Design review of a nanobody against a YdaS family helix-turn-helix protein

Target, the YdaS family helix-turn-helix protein: MTLDDFLNSKSPKMSHAAFAELIDASQATVSRYLNGDRFPPPETIRKIVSATKGKVTADDLLVGFERAKKAKASESAA

Starting nanobody, numbered sequentially along the chain: QVQLQESGGGLVQPGGSLRLSCAASGSSVSTLLMGWYRQPPGKQREWVATIFSSGFIMYADSVKGRFAISRDNAKNTVYLQMNDLKPEDTAVYYCNALEGVVESWGQGTQVTVSS

All structures and binding outcomes here were computed, and none was measured.

Trial 1 made the mutation Ser54Glu in the binder's CDR2, where the serine hydrogen-bonded to the target's Asp59 through both its side chain and its backbone. The thing to know about Ser54Glu is that it weakened the predicted interaction with the target. The variant could not be placed reliably on the target, so its contacts were unknown. Replacing a small hydrogen-bond donor with a carboxylate probably put two negative charges close together. The starting design remained the current lead.

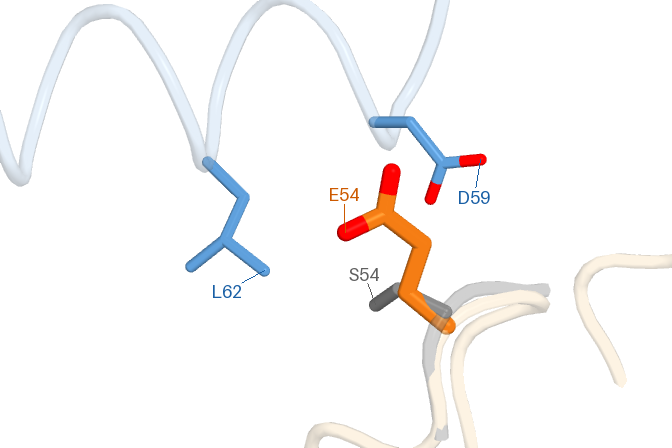
Ser54Glu near the target's Asp59 and Leu62, with the old side chain in gray, the new one in orange and target residues in blue. Only one of the repeated predictions is pictured each time, with dashes for its possible hydrogen bonds; the text counts only contacts that most of the models share.

Trial 2 introduced Gly100Tyr in CDR3, at a glycine that only grazed the target's Val49. In this binder, the mutation reduced predicted binding and was dropped. No dependable binding position emerged. The ring may have been too bulky here, or the loop may have needed a backbone shape that glycine adopts more easily.

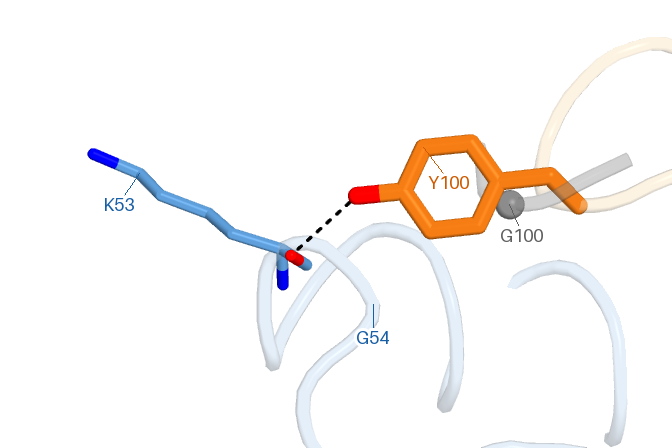
Gly100Tyr with the target's Lys53 and Gly54.

Trial 3 combined Phe52Leu and Phe56Gly in CDR2 with Glu103Phe in CDR3. Phe52 had rested against the target's Phe39, Ile45, Ala58 and Asp59, and Phe56 against Leu62, while Glu103 lay along the target's Arg46 and formed a salt bridge with it. For these three mutations together, predicted binding went sharply downward. The model found no convincing arrangement of the complex. Losing two rings from a largely hydrophobic patch, along with a polar partner for the arginine, could explain this, but the effects could not be separated.

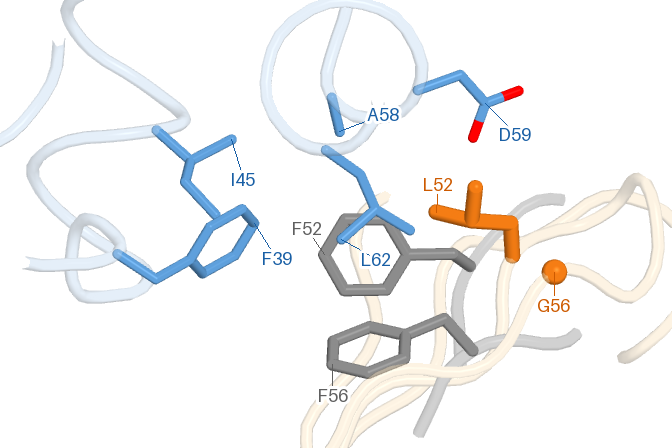
Phe52Leu and Phe56Gly with the target's Phe39, Ile45, Ala58, Asp59 and Leu62.

Trial 4 made Leu33Phe in CDR1, Phe52Val in CDR2 and Leu98Phe in CDR3. Leu33 had touched the target's Ala58, Phe52 the patch around Phe39, and Leu98 the target's Val49. For this variant, the modelled interface bound far worse, and its geometry was uncertain. All three positions stayed hydrophobic, which suggested that side-chain size and shape mattered as well as a nonpolar surface.

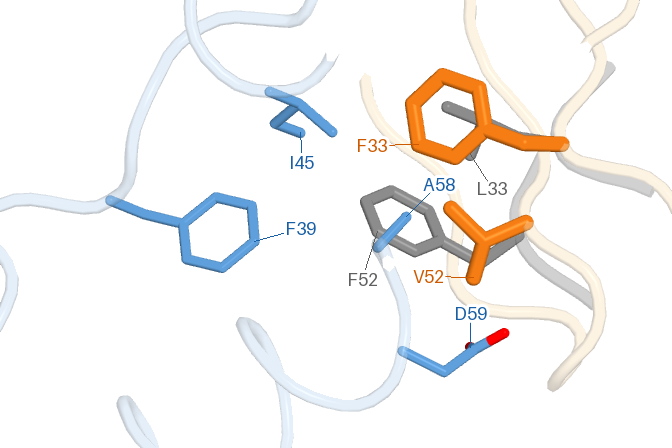
Phe52Val and Leu33Phe, laid onto the earlier design's pose, with the target's Phe39, Ile45, Ala58 and Asp59.

Trial 5 tested Leu98Ile alone, changing the CDR3 residue that leaned on the target's Val49. Applied to this binder, it was predicted to be highly detrimental to binding. There were no trustworthy new contacts to explain so large an effect. Isoleucine is the same size as leucine but branches next to the backbone, and that may have suited the base of the loop poorly.

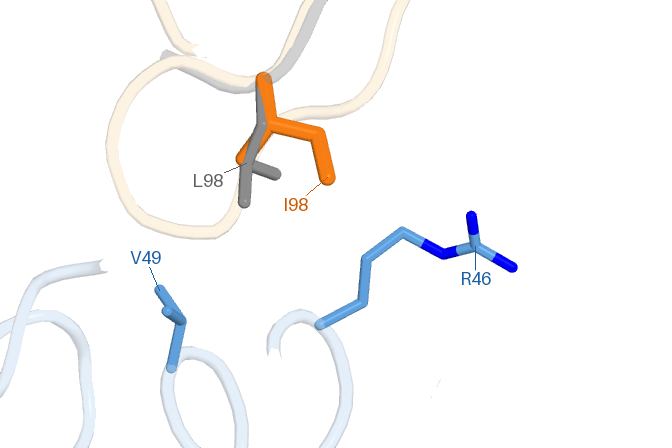
Leu98Ile, laid onto the earlier design's pose, with the target's Arg46 and Val49.

Trial 6 made Leu33Asn, at the CDR1 residue that sat against the target's Ala58. This mutation greatly weakened the predicted interaction and left the binder's placement unresolved. An amide is a poor match for alanine's methyl group, though the leucine may also have been supporting the neighboring binder loops.

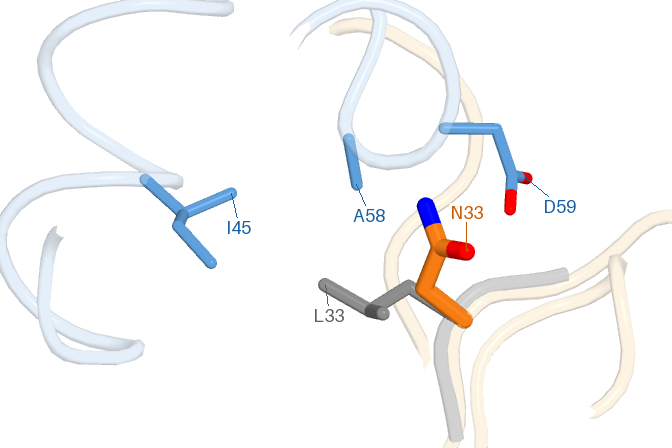
Leu33Asn, laid onto the earlier design's pose, with the target's Ile45, Ala58 and Asp59.

Trial 7 introduced Ile57Thr at a CDR2 position with no consistent target contact. In this binder, it did not appreciably alter predicted binding. The threonine also stayed clear of the target, which probably explained the indifference. The mutation was not kept.

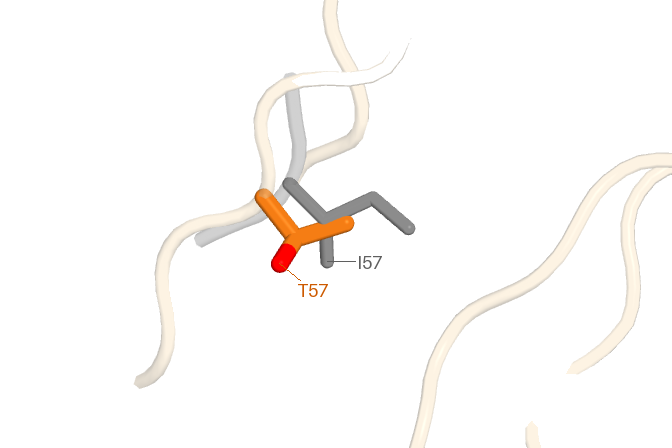
Ile57Thr, with no target residue close enough to be drawn.

Trial 8 made Ser53His in CDR2, where the serine just brushed the target's Asp59. The direction of predicted binding was steeply downward, and no reliable complex was obtained. The imidazole ring may have crowded the CDR2 turn or the target surface beside it. A light contact did not necessarily mean spare room.

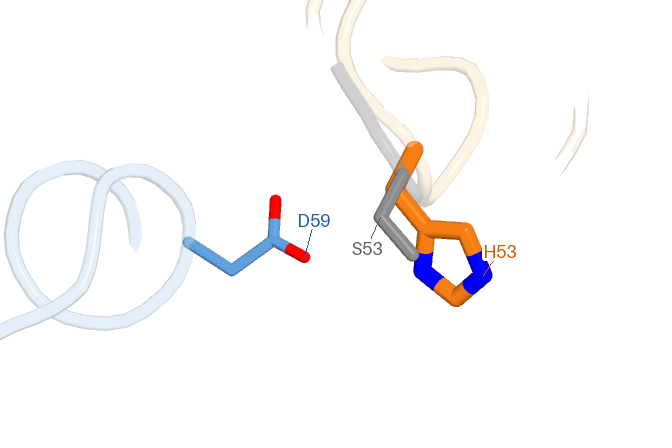
Ser53His with the target's Asp59.

Trial 9 combined Ser53Lys, Val101Glu and Glu103Gln. Ser53 had been at the edge of the target's Asp59, Val101 in CDR3 had lain against Val49 and Lys53, and Glu103 had paired with Arg46. This variant was predicted to bind worse. The lysine and the new glutamate each offered an opposite charge to a nearby target residue, but the structure was too uncertain to show either pairing. Crowding at binder position 53 or lost nonpolar contact at 101 were possible causes, and no single mutation could be blamed.

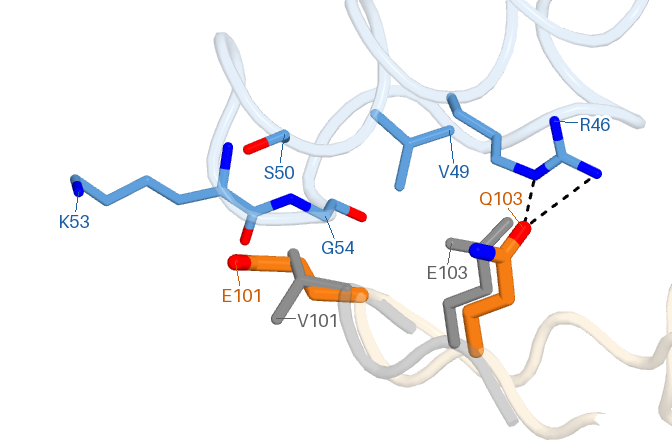
Val101Glu and Glu103Gln with the target's Arg46, Val49, Ser50, Lys53 and Gly54.

Trial 10 made Phe52Ala, Ser53Met and Val101Pro. The original residues had met the target at the Phe39 patch, marginally at Asp59, and at Val49 and Lys53, respectively. Together the mutations were predicted to be very detrimental to binding, and they gave no credible docking arrangement. Alanine probably left a gap where the ring had been, while methionine added bulk to CDR2 and proline constrained the CDR3 backbone.

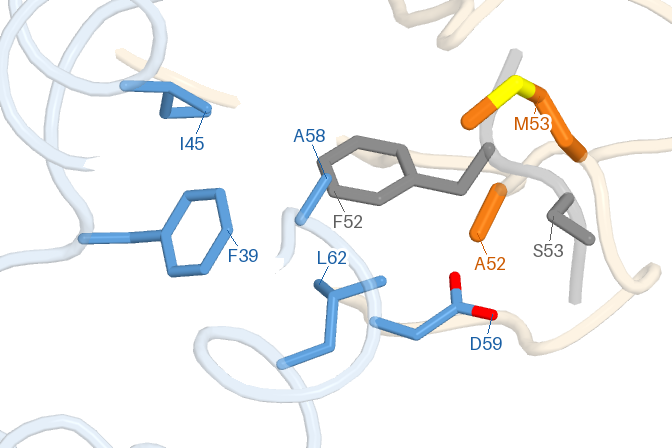
Phe52Ala and Ser53Met with the target's Phe39, Ile45, Ala58, Asp59 and Leu62.

Trial 11 combined Leu33Arg with Thr50Arg and Ser53Thr in CDR2. Leu33 had contacted the target's Ala58, while Thr50 and Ser53 only skimmed Pro42 and Asp59, respectively. The set weakened the predicted interaction, with no well-defined complex to inspect. Two long, charged side chains were plausibly hard to accommodate against mostly nonpolar residues, with the target's own Arg46 nearby.

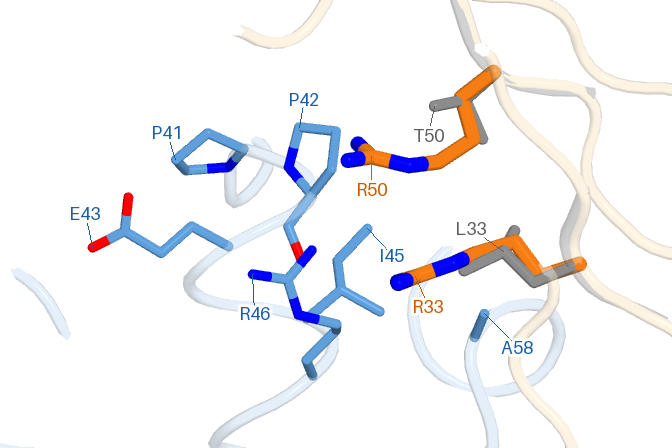
Leu33Arg and Thr50Arg, laid onto the earlier design's pose, with the target's Pro41, Pro42, Glu43, Ile45, Arg46 and Ala58.

Trial 12 made Leu33Trp, Thr50Tyr and Phe52Leu, at residues that had touched the target's Ala58, the edge of Pro42 and the Phe39 patch. In this binder, the combination reduced predicted binding, and the new contacts could not be established. Two added rings may have overfilled the interface in a way that shrinking residue 52 did not offset. The starting design was still the current lead.

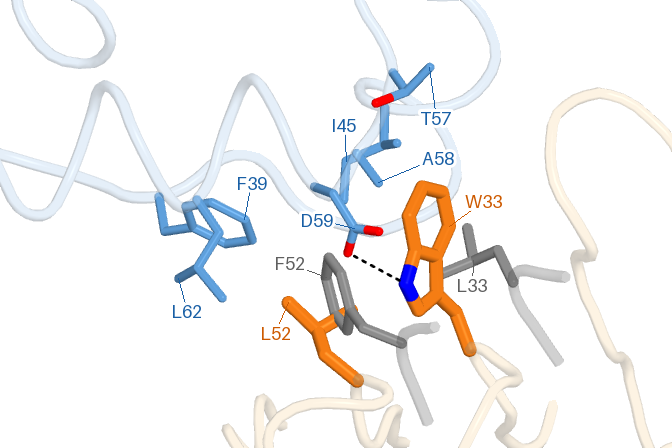
Phe52Leu and Leu33Trp with the target's Phe39, Ile45, Thr57, Ala58, Asp59 and Leu62.

Trial 13 tested Glu103Gln alone, at the CDR3 residue that lay along the target's Arg46 and formed a salt bridge with it. Predicted binding moved upward, and the variant became the current lead. Gln103 still rested against Arg46 and now made a neutral hydrogen bond to it. The contacts did not explain why that was preferred, although an amide costs less to strip of water than a carboxylate. The result suggested that the loss in trial 9 had come from the other two mutations.

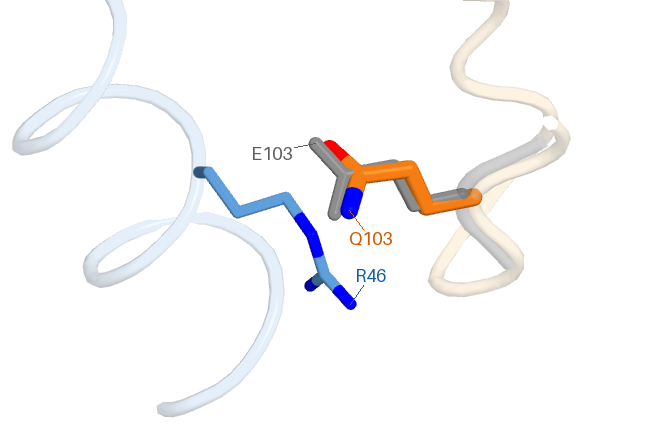
Glu103Gln with the target's Arg46.

Trial 14 added Ser53Gly, Glu99Arg and Gln103Phe to the current lead. Ser53 had been in slight contact with the target's Asp59, Glu99 in CDR3 had no regular partner, and Gln103 had hydrogen-bonded to Arg46. For this variant, the modelled interface bound worse, so the lead stood. Phe103 lay against Pro42 and Arg46 but could not make the hydrogen bond, and neither Gly53 nor Arg99 engaged the target. Elsewhere, the binder's Leu33 left Ala58 and Ser54 lost both bonds to Asp59. The added ring contact apparently did not make up for these losses.

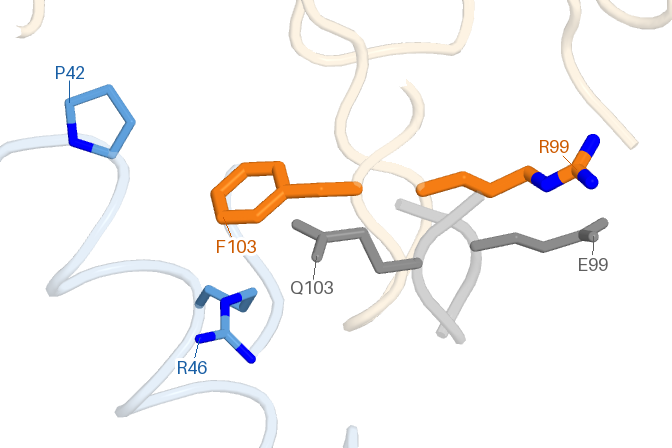
Gln103Phe and Glu99Arg with the target's Pro42 and Arg46.

Trial 15 made Phe52Met in the current lead, replacing the ring that covered the target's Phe39, Ile45, Ala58 and Asp59. The mutation was predicted to be detrimental to binding and was not retained. Met52 kept Phe39 and Ala58 and reached Leu62, but gave up Ile45 and Asp59. Around it, the binder's Ser53 gained a hydrogen bond to Asp59 as Ser54 lost its side-chain bond, Phe56 met Phe39, and Met58 met Pro42. CDR2 seemed to have resettled around a flexible chain that filled this site less well than the ring had.

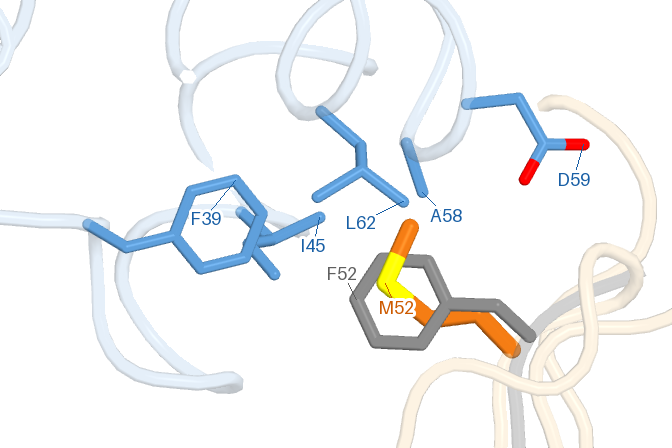
Phe52Met with the target's Phe39, Ile45, Ala58, Asp59 and Leu62.

Trial 16 combined Phe52Met with Met58Asn in CDR2 and Leu98Gln in CDR3. In the current lead, Phe52 covered the same patch, Met58 lay against the target's Phe39, and Leu98 touched Arg46 and Val49. These mutations greatly strengthened the predicted interaction, and the variant became the current lead, carrying Gln103 forward.

Met52 again contacted the target's Phe39, Ala58 and Leu62. Asn58 hydrogen-bonded to the backbone of Phe39, in a target loop, and Gln98 both lay against Arg46 and hydrogen-bonded to it. The binder's Trp47 gained contact with Pro41, Thr50 with Pro42 and Phe56 with Phe39, while Leu33 left Ala58 and Ser54 lost both bonds to Asp59. The binder appeared to have shifted toward the target loop, secured by the two new amides. Since Phe52Met alone had been unfavorable, the gain probably depended on one or both amides, though their shares were unknown.

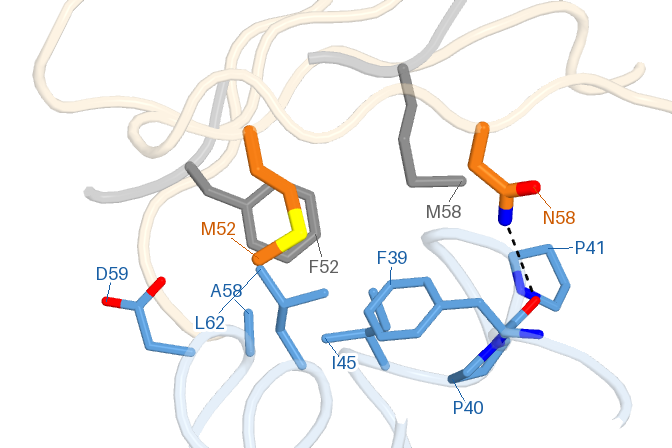
Phe52Met and Met58Asn with the target's Phe39, Pro40, Pro41, Ile45, Ala58, Asp59 and Leu62.

Trial 17 made Asn58Met, Gln98Leu and Glu99Arg. Asn58 had bonded to the backbone of the target's Phe39 and Gln98 to Arg46, while Glu99 had no lasting contact. In this binder, the three sharply reduced predicted binding, and the lead was unchanged. Met58 and Leu98 still touched Phe39 and Arg46, respectively, without the hydrogen bonds, and Arg99 found no partner. The binder's Val101 gained a backbone bond to Arg46, but Tyr37 lost its bond to that arginine, Phe56 left Phe65, and Asp61 lost a salt bridge with Arg38. This supported the idea that the amides held the wider interface in register, although Glu99Arg may also have contributed.

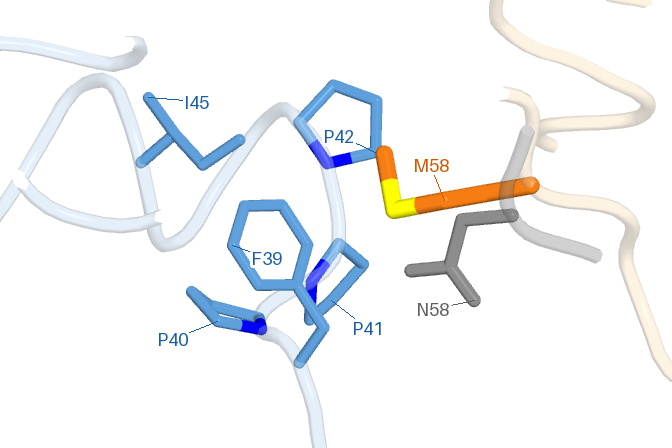
Asn58Met with the target's Phe39, Pro40, Pro41, Pro42 and Ile45.

The best design overall came from trial 16 and carried Phe52Met, Met58Asn, Leu98Gln and Glu103Gln. It was predicted to bind far better than the starting design, with moderate confidence in the modelled interface.

Final sequence: QVQLQESGGGLVQPGGSLRLSCAASGSSVSTLLMGWYRQPPGKQREWVATIMSSGFINYADSVKGRFAISRDNAKNTVYLQMNDLKPEDTAVYYCNAQEGVVQSWGQGTQVTVSS

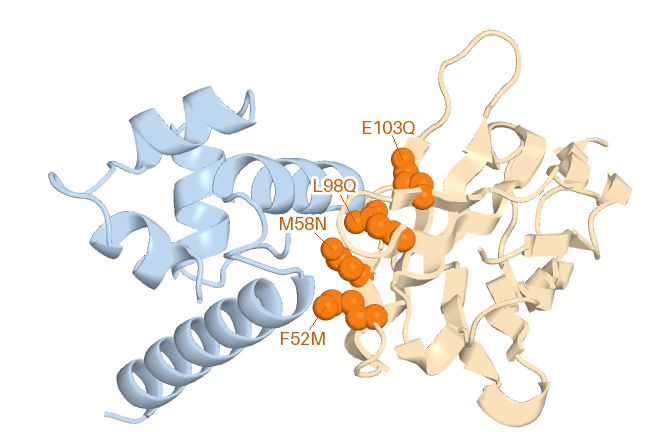
The whole final complex, with the target in pale blue, the binder in pale orange and the side chains that differ from the start as orange spheres.

On this target, the predictions favored neutral hydrogen-bonding partners around the helical Arg46, supplied by the binder's Tyr37, Gln98 and Gln103, with Val101 lying against Arg46 and Val49. Along the target loop from Arg38 to Pro42, they favored a short amide at binder position 58 for the Phe39 backbone, an acidic Asp61 opposite Arg38, and Trp47 and Thr50 against the prolines. The target's Phe39, Ala58, Leu62 and Phe65 were best covered by sizeable hydrophobic side chains at binder positions 52 and 56, with methionine at 52 favored only in the company of the two amides at 58 and 98.

The predictions disfavored the single mutations Leu33Asn, Ser53His, Ser54Glu, Leu98Ile and Gly100Tyr, which argued for keeping Leu33, keeping positions 53, 54 and 100 small, and avoiding early branching at 98. Combinations that put large or charged residues at 33 and 50, or cut back residue 52, also fared poorly, though those effects were not isolated. Overall, the models favored a closely fitted hydrophobic patch flanked by amide hydrogen bonds over added bulk or charge.